# Antibody variants against a bacterial GIY-YIG domain-containing protein

The target is a bacterial GIY-YIG domain-containing protein, possibly a single domain of it. Its site spans strands, adjoining loops and the helical C-terminal region, mixing lysines with hydrophobic side chains.

Target sequence: MFFTYILKSVKDNKLYIGYTSDLRKRLKEHNSGLVKSTRPRKPLILVYYEAYASKQDAVKREHNLKLQAKALSQLKNRIKSSLEA

Starting antibody Fv: VH: QVQLVQSGAEVKKPGASVKVSCKASGYTITYQQIHWVRQAPGQGLEWMGYIPIGLGHTKYNEKFKGKATMTSDTSASTAYMELSSLRSDDTAVYYCARGGLLLPGFFYWGQGTTVTVSS VL: DIVMTQSPSTLSASVGDRVTITCKASQSIGEELAWYQQKPGKAPKLLISDASLLLSGVPSRFSGSGSGTEFTLTISSLQPDDFATYFCQQNYGTTYTFGQGTKLEIK

Here is the predicted structure of the unmutated complex.
């Protein structure tokens, strides 16, 4: 399985969007300072993920969520009850 | 259900200090940020700062540095705000509040704690 | 410091009216703006997040729009329950500044 995920930085309250084949391992890497782009932004919490059987689908979804403001806004509206938790 | 329950009203003399508590219950998120908001009588809302429970990344509105001290107790899921050297213009309702996971804005508010400073 | 300026400070209106409240930011905040309703003796209630995203349980007569520095809250047909004070709030970056509020009164 391949995962498209969203982290939130507790330090700056901004998002990070990524993909991985091992979500638990990747979250530990972010919070251990092993990912350059998030190292100064630790700690990060997992706020959302989607699972795909195809790596290509996970990568495409990550790209769309990063680059298309409407994609992220539509996701937020679809799951807003979960985000209000 | 997420709830924020604050400590009761306080009446203090000028020069004293007060410590207000805010206990979070129900669904909790890791390092949840508890914000403090002041509302003086008949006035608007004024953001004082926030504390991520269990972290030292506290942020203060510069106006309240030296006046307010925010702390937390992770095991009790409780945030605290202490106001020092109280003056009559510190009389206000003090709210705690929490945002959601991805959506900014304060979804959950405490009931408010009235602090009255009078001689 | 990001200063949020609301207008008008007080608005008198009748049931059924369409009302608009404006909030201006001293710098661009993208869409990172929230709207709150507050009734006397109560904590504020979040109505709208991300400038235009209506929260669960908020009536559809409420809408928000804008980006950058200018934002509006619109109530399309005012109801008796809507007489309250309204605040905007920026949540851009690590500070959270409220507008001074707009009191919506019955005419």
């Amino acid at each position: 399985m391949f995962f498209t995920y969203i982290l939130k930085s507790v330090k700056d309250n901004k998002l990070y969007i990524g993909y991985t084949s091992d979500l638990r391992k990747r979250l530990k890497e972010h919070n251990s300072g092993l990912v350059k782009s998030t190292r100064p932004r630790k700690p990060l919490i997992l706020v959302y993920y989607e699972a795909y059987a195809s790596k290509q689908d996970a990568v495409k979804r990550e790209h769309n969520l990063k680059l298309q403001a409407k994609a992220l806004s539509q996701l937020k509206n679809r799951i807003k009850s979960s985000l209000e938790a | 259900q997420v709830q924020l329950v604050q400590s009761g009203a306080e009446v203090k003399k000028p020069g004293a200090s007060v410590k207000v508590s805010c206990k979070a219950s129900g669904y909790t998120i890791t390092y949840q940020q508890i914000h403090w908001v002041r509302q003086a009588p008949g006035q608007g809302l004024e953001w004082m700062g926030y504390i991520p429970i269990g972290l030292g990344h506290t942020k203060y509105n510069e106006k309240f540095k030296g006046k307010a001290t925010m702390t937390s107790d992770t095991s009790a899921s409780t945030a605290y705000m202490e106001l020092s050297s109280l003056r009559s213009d510190d009389t206000a309702v003090y709210y705690c509040a929490r945002g959601g996971l991805l959506l900014p804005g304060f979804f959950y508010w405490g009931q408010g704690t009235t602090v009255t400073v009078s001689s | 410091d990001i200063v949020m300026t609301q207008s008008p400070s007080t608005l008198s209106a009748s049931v059924g009216d369409r009302v608009t409240i404006t909030c201006k930011a001293s710098q661009s905040i993208g869409e990172e703006l929230a709207w709150y309703q507050q009734k006397p003796g109560k904590a504020p209630k979040l109505l709208i997040s991300d400038a235009s995203l209506l929260l669960s349980g908020v009536p559809s007569r409420f809408s928000g729009s804008g980006s950058g520095t200018e934002f509006t809250l619109t109530i399309s047909s005012l109801q008796p329950d809507d007489f309250a004070t309204y605040f905007c709030q920026q949540n851009y970056g690590t500070t959270y500044t409220f507008g001074q509020g707009t009191k919506l009164e019955i005419k």

All structures and effects on binding are computed, not measured. Numbering is sequential along each chain, and antibody residues are marked VH or VL. Each mutant is built from and compared with the reference, the best design so far, initially the starting Fv.

## 1. VH G99P

Q: VH Gly99 in CDR-H3 makes no lasting target contact. What does proline do?

A: The modelled interface is about as good, and glycine stays. Proline grazes target Lys8. VH Leu101 gains contacts with target Ala85 while VH Leu103 leaves target Lys76, so gains and losses may cancel.

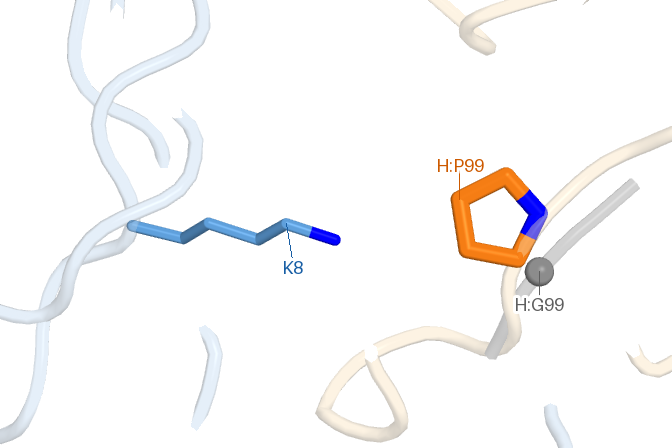
VH G99P near target Lys8, with the old residue gray, the new one orange and the target blue. The close-ups each come from a single predicted structure, whose polar contacts are dashed; the discussion ignores those that don't recur across predictions.

## 2. VL S56H

Q: VL Ser56 in CDR-L2 hydrogen-bonds to target Glu84 through backbone and side chain. How does histidine compare?

A: Predicted binding hardly changes, and the reference stands. Histidine loses both bonds and only brushes target Ser81 and Glu84, suggesting those bonds contribute little.

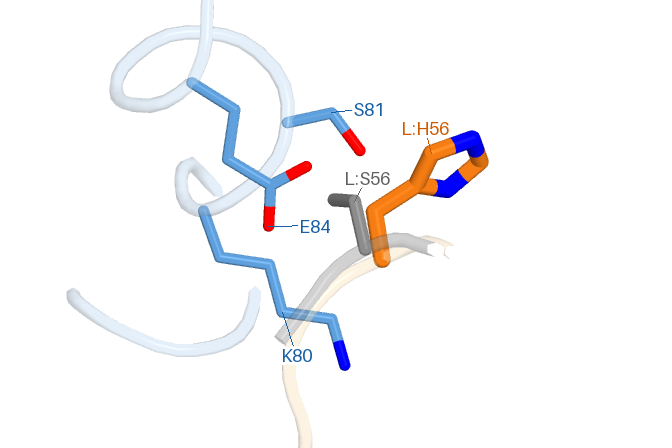
VL S56H with target Lys80, Ser81 and Glu84.

## 3. VH Q32F

Q: VH Gln32 in CDR-H1 has no regular partner on the target. What follows from phenylalanine?

A: The modelled interface improves greatly, and this mutant becomes the reference. The ring lightly touches target Lys8, Val10 and Ala85. VH Tyr31 and Gln33 gain hydrogen bonds to target Lys8 and Lys11 respectively, though some other contacts lapse. The ring may help mainly by positioning its neighbours.

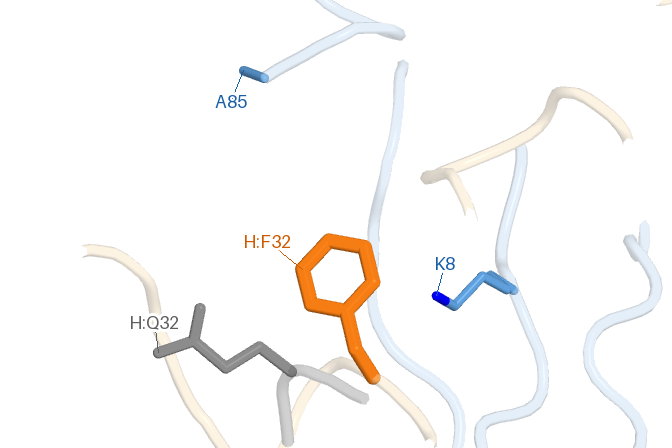
VH Q32F with target Lys8 and Ala85.

## 4. VH L102A + VL L55D

Q: VH Leu102 in CDR-H3 rests against target Ile6, Leu15, Val47 and Leu83, and VL Leu55 in CDR-L2 against target Glu84. What do alanine and aspartate do?

A: This mutant is expected to be a stronger binder, and both replacements carry forward. Alanine retains target Val47 and Leu83, adding a backbone hydrogen bond to the latter. VH Arg98 and Leu101 gain bonds to the backbone of target Glu84. A smaller side chain may let CDR-H3 settle closer, outweighing the aspartate's like charge near target Glu84, but neither replacement is tested alone.

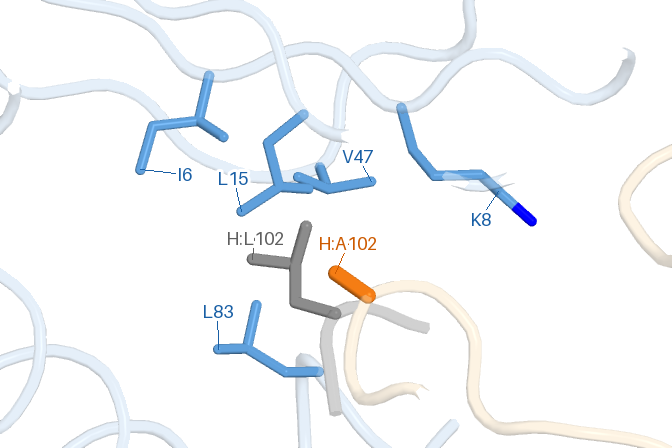
VH L102A with target Ile6, Leu15, Val47 and Leu83.

## 5. VH T30I + VH Y108F

Q: VH Thr30 in CDR-H1 grazes target Val10, and VH Tyr108 in CDR-H3 grazes target Glu84 and Ala85. What happens without their hydroxyls?

A: The modelled interface deteriorates sharply. Isoleucine holds no contact, phenylalanine brushes only target Glu84, and CDR-H1 loses its bonds to target Lys8 and Lys11. Either hydroxyl might help position the loops.

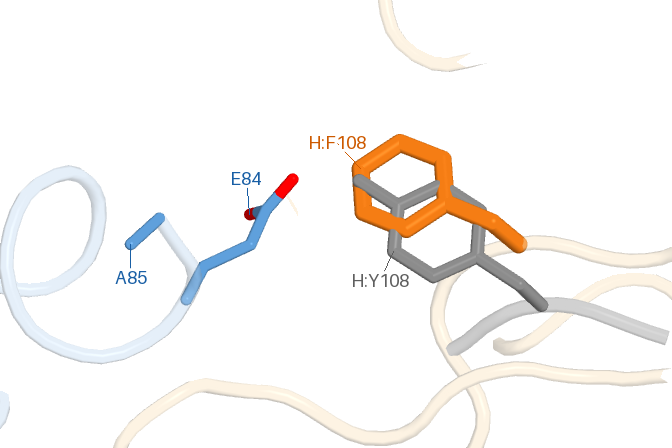
VH Y108F with target Glu84 and Ala85.

## 6. VH R98M

Q: VH Arg98 in CDR-H3 hydrogen-bonds to the backbone of target Glu84 and Ala85. How does methionine fare?

A: A far weaker binder is expected. The complex cannot be placed reliably, so its contacts are unknown. Methionine's side chain cannot donate hydrogen bonds, a plausible cause.

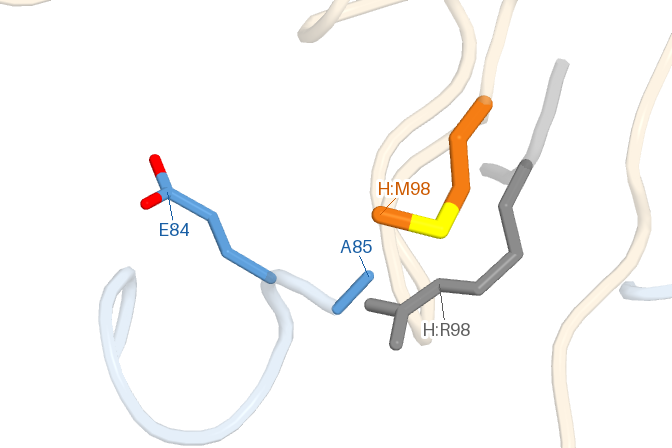
VH R98M with target Glu84 and Ala85.

## 7. VH Y108L

Q: VH Tyr108 lies at the edge of target Glu84 and Ala85. What does leucine do here?

A: The modelled interface deteriorates greatly. Leucine makes no persistent contact, and CDR-H1 loses hydrogen bonds to target Lys8, Val10 and Lys11. Tyrosine probably supports the binding geometry more than its light contacts suggest.

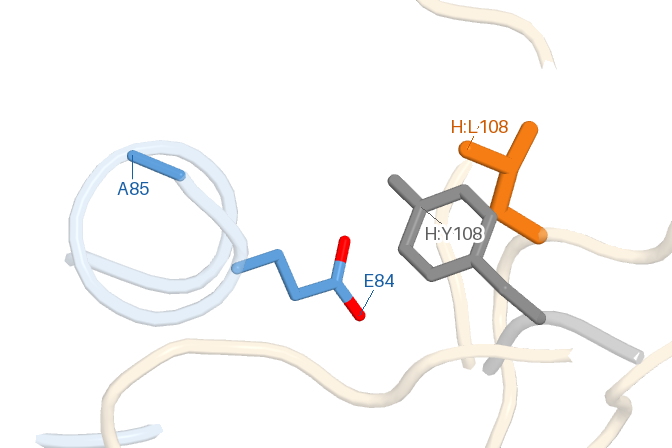
VH Y108L with target Glu84 and Ala85.

## 8. VH L55S

Q: VH Leu55 in CDR-H2 sits against target Val10 and Pro43. What is the effect of a small, polar serine?

A: Expected binding is much the same, and leucine stays. Serine loses this packing, and VH His57 leaves target Lys11, so this edge appears to matter little.

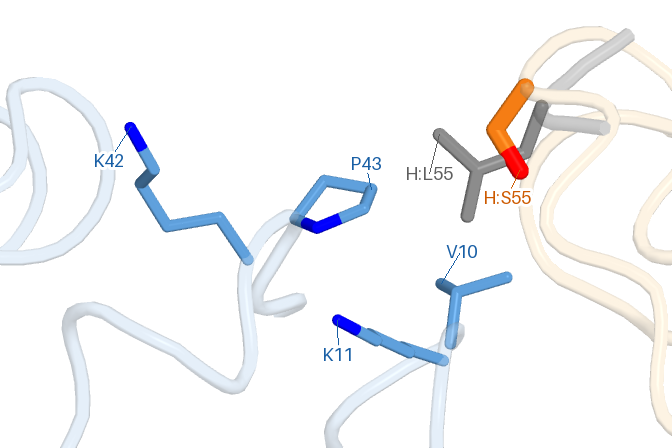
VH L55S with target Val10, Lys11, Lys42 and Pro43.

## 9. VH R98Y + VH L101Y

Q: VH Arg98 bonds to target Glu84 and Ala85. In the same loop, VH Leu101 contacts target Val47 and Ala85, while its backbone bonds to target Lys8, Leu83 and Glu84. What if both become tyrosine?

A: The mutant is expected to be a much weaker binder. No trustworthy arrangement emerges. Losing arginine could suffice, as in mutant 6, leaving the effect of VH L101Y unknown.

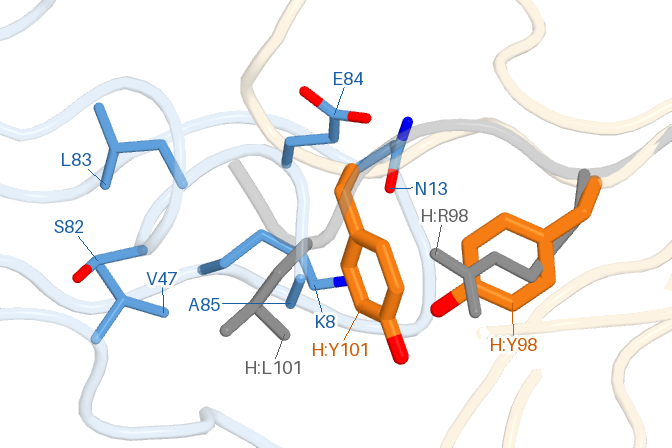
VH R98Y + VH L101Y laid onto the reference's pose, with target Lys8, Val47, Leu83, Glu84 and Ala85.

## 10. VH L103N + VL Y92E

Q: VH Leu103 in CDR-H3 contacts target Lys76 and Leu83, sharing a backbone bond with the latter. The backbone of VL Tyr92 in CDR-L3 bonds to target Lys14. How do asparagine and glutamate compare?

A: The modelled interface holds level, and neither replacement is kept. Both backbone bonds survive, as does packing against target Leu83, which may explain the tolerance.

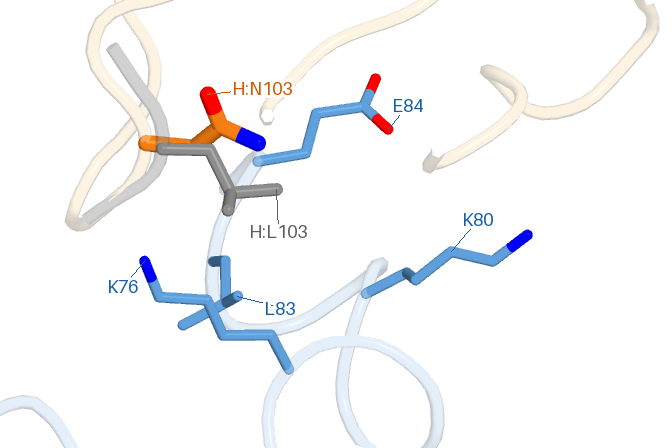
VH L103N with target Lys76, Lys80, Leu83 and Glu84.

## 11. VH G99P

Q: VH Gly99 has no stable target contact in the current reference. What does proline do here?

A: The modelled interface improves, making this mutant the reference. Proline merely brushes target Asn13, so contacts do not explain the gain. It may stiffen a loop shape favored by the replacements adopted since mutant 1, where it makes little difference.

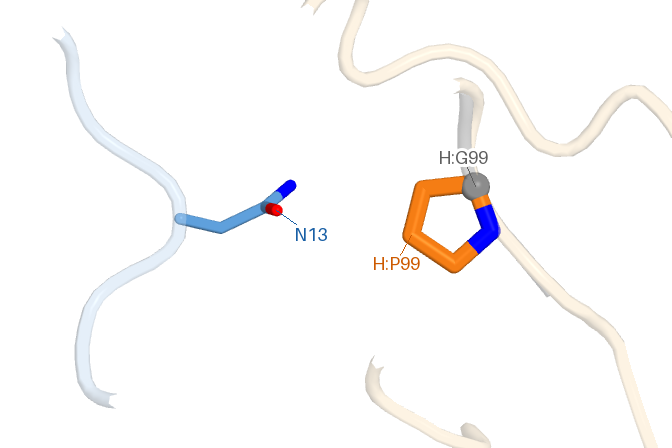
VH G99P with target Asn13.

## 12. VH Y31L + VL L54E

Q: VH Tyr31 in CDR-H1 leans on target Ile45, and its backbone bonds to target Lys8. The backbone of VL Leu54 in CDR-L2 bonds to target Lys80. What do leucine and glutamate change?

A: Predicted binding is essentially unchanged, and the reference stays. All these contacts persist, probably because leucine supplies hydrophobic packing and the bonds need only backbone atoms.

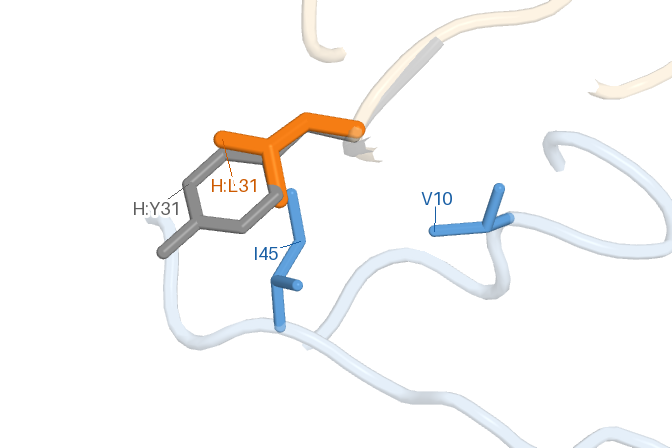
VH Y31L with target Val10 and Ile45.

## 13. VH F32V + VL L53T

Q: VH Phe32 skims target Lys8, Val10 and Ala85, while VL Leu53 in CDR-L2 lies against target Lys76 and Asn77. How do valine and threonine fare?

A: The modelled interface deteriorates markedly. Valine loses contact, threonine only grazes target Lys80, and the CDR-H1 bonds to target Lys8 and Lys11 disappear. Those bonds arrive with the ring in mutant 3, which suggests its removal matters, though threonine may contribute.

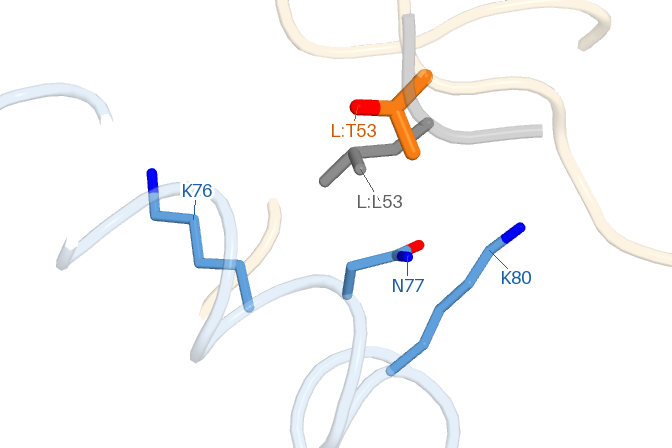
VL L53T with target Lys76, Asn77 and Lys80.

## 14. VH F32A + VH Y108S

Q: VH Phe32 lightly contacts target Lys8, Val10 and Ala85, as VH Tyr108 does target Glu84 and Ala85. What happens with small side chains at both?

A: A far weaker binder is predicted. Neither new residue keeps a target contact, and the same CDR-H1 bonds vanish. Both rings may brace the loops, but their shares cannot be separated here.

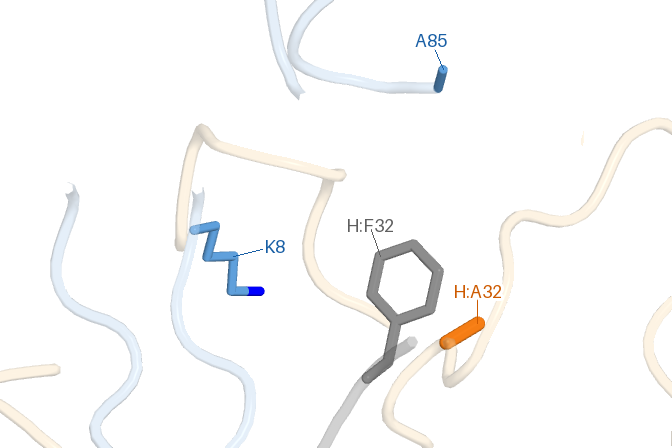
VH F32A with target Lys8 and Ala85.

## 15. VH L55I

Q: VH Leu55 contacts target Val10 and Pro43. What does its isomer do?

A: The modelled interface is comparable, so leucine remains. Isoleucine keeps both contacts and adds target Lys11. As with serine, packing here seems to count for little.

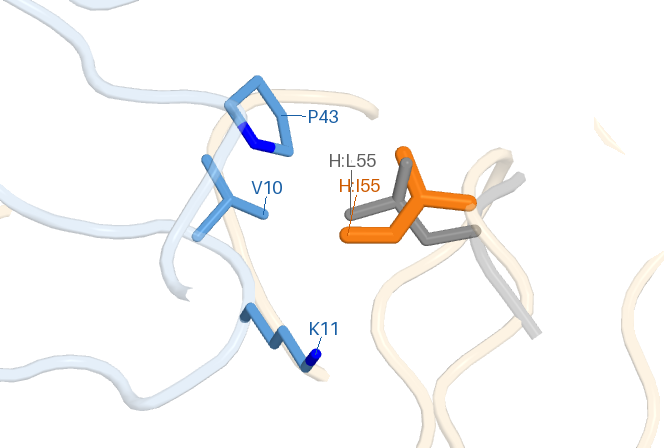
VH L55I with target Val10, Lys11 and Pro43.

## 16. VH R98F

Q: VH Arg98 donates hydrogen bonds to the backbone of target Glu84 and Ala85. How does phenylalanine compare?

A: This mutant is expected to be a much weaker binder. Its placement is uncertain, as with methionine and tyrosine, which suggests a need for arginine's long, charged donor group.

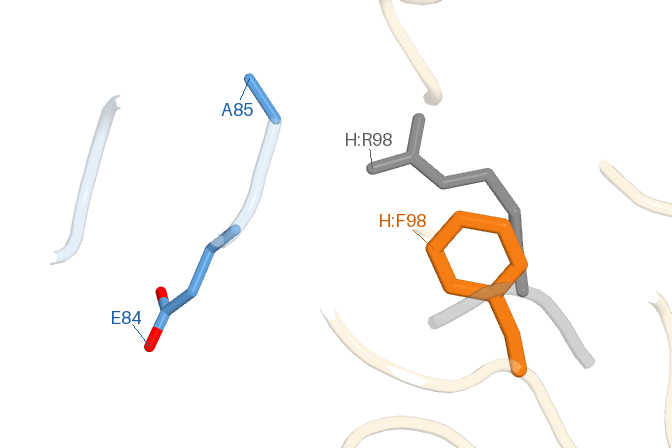
VH R98F with target Glu84 and Ala85.

## What the target wants from a binder

The best design is mutant 11, carrying VH Q32F + VH G99P + VH L102A + VL L55D. Its interface is confidently modelled, and it is expected to be a far stronger binder than the start.

Final sequence: VH: QVQLVQSGAEVKKPGASVKVSCKASGYTITYFQIHWVRQAPGQGLEWMGYIPIGLGHTKYNEKFKGKATMTSDTSASTAYMELSSLRSDDTAVYYCARPGLALPGFFYWGQGTTVTVSS VL: DIVMTQSPSTLSASVGDRVTITCKASQSIGEELAWYQQKPGKAPKLLISDASLLDSGVPSRFSGSGSGTEFTLTISSLQPDDFATYFCQQNYGTTYTFGQGTKLEIK

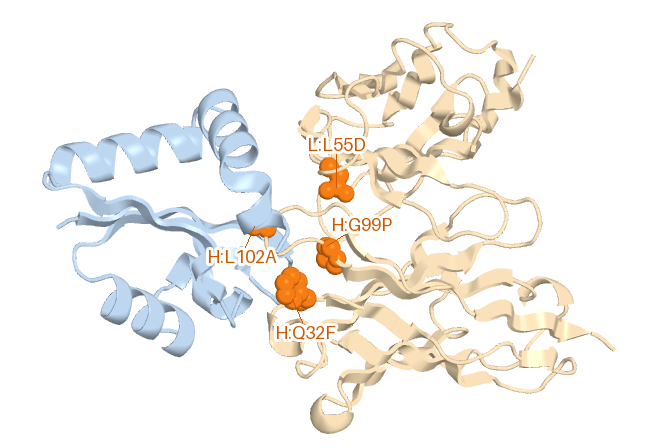
The final complex, with the target pale blue, the antibody pale orange and side chains differing from the start as orange spheres.

The predictions favor a CDR-H3 that hydrogen-bonds to the backbone of target Leu83 to Ala85, using VH Arg98 and the backbone of VH positions 101 to 103. Proline at VH 99 helps in this setting, while alanine at VH 102 is supported only together with VL Asp55. They also favor the aromatic VH Phe32 and Tyr108, which appear to keep CDR-H1 bonded to target Lys8 and Lys11. Acidic VL Glu32 and Asp50 pair with target Lys14 and Lys76, although neither is varied.

VH positions 31, 55 and 103 and VL positions 54, 56 and 92 tolerate the replacements tried. The predictions argue against replacing VH Arg98 or Tyr108 and, on evidence from paired replacements, against shrinking VH Phe32.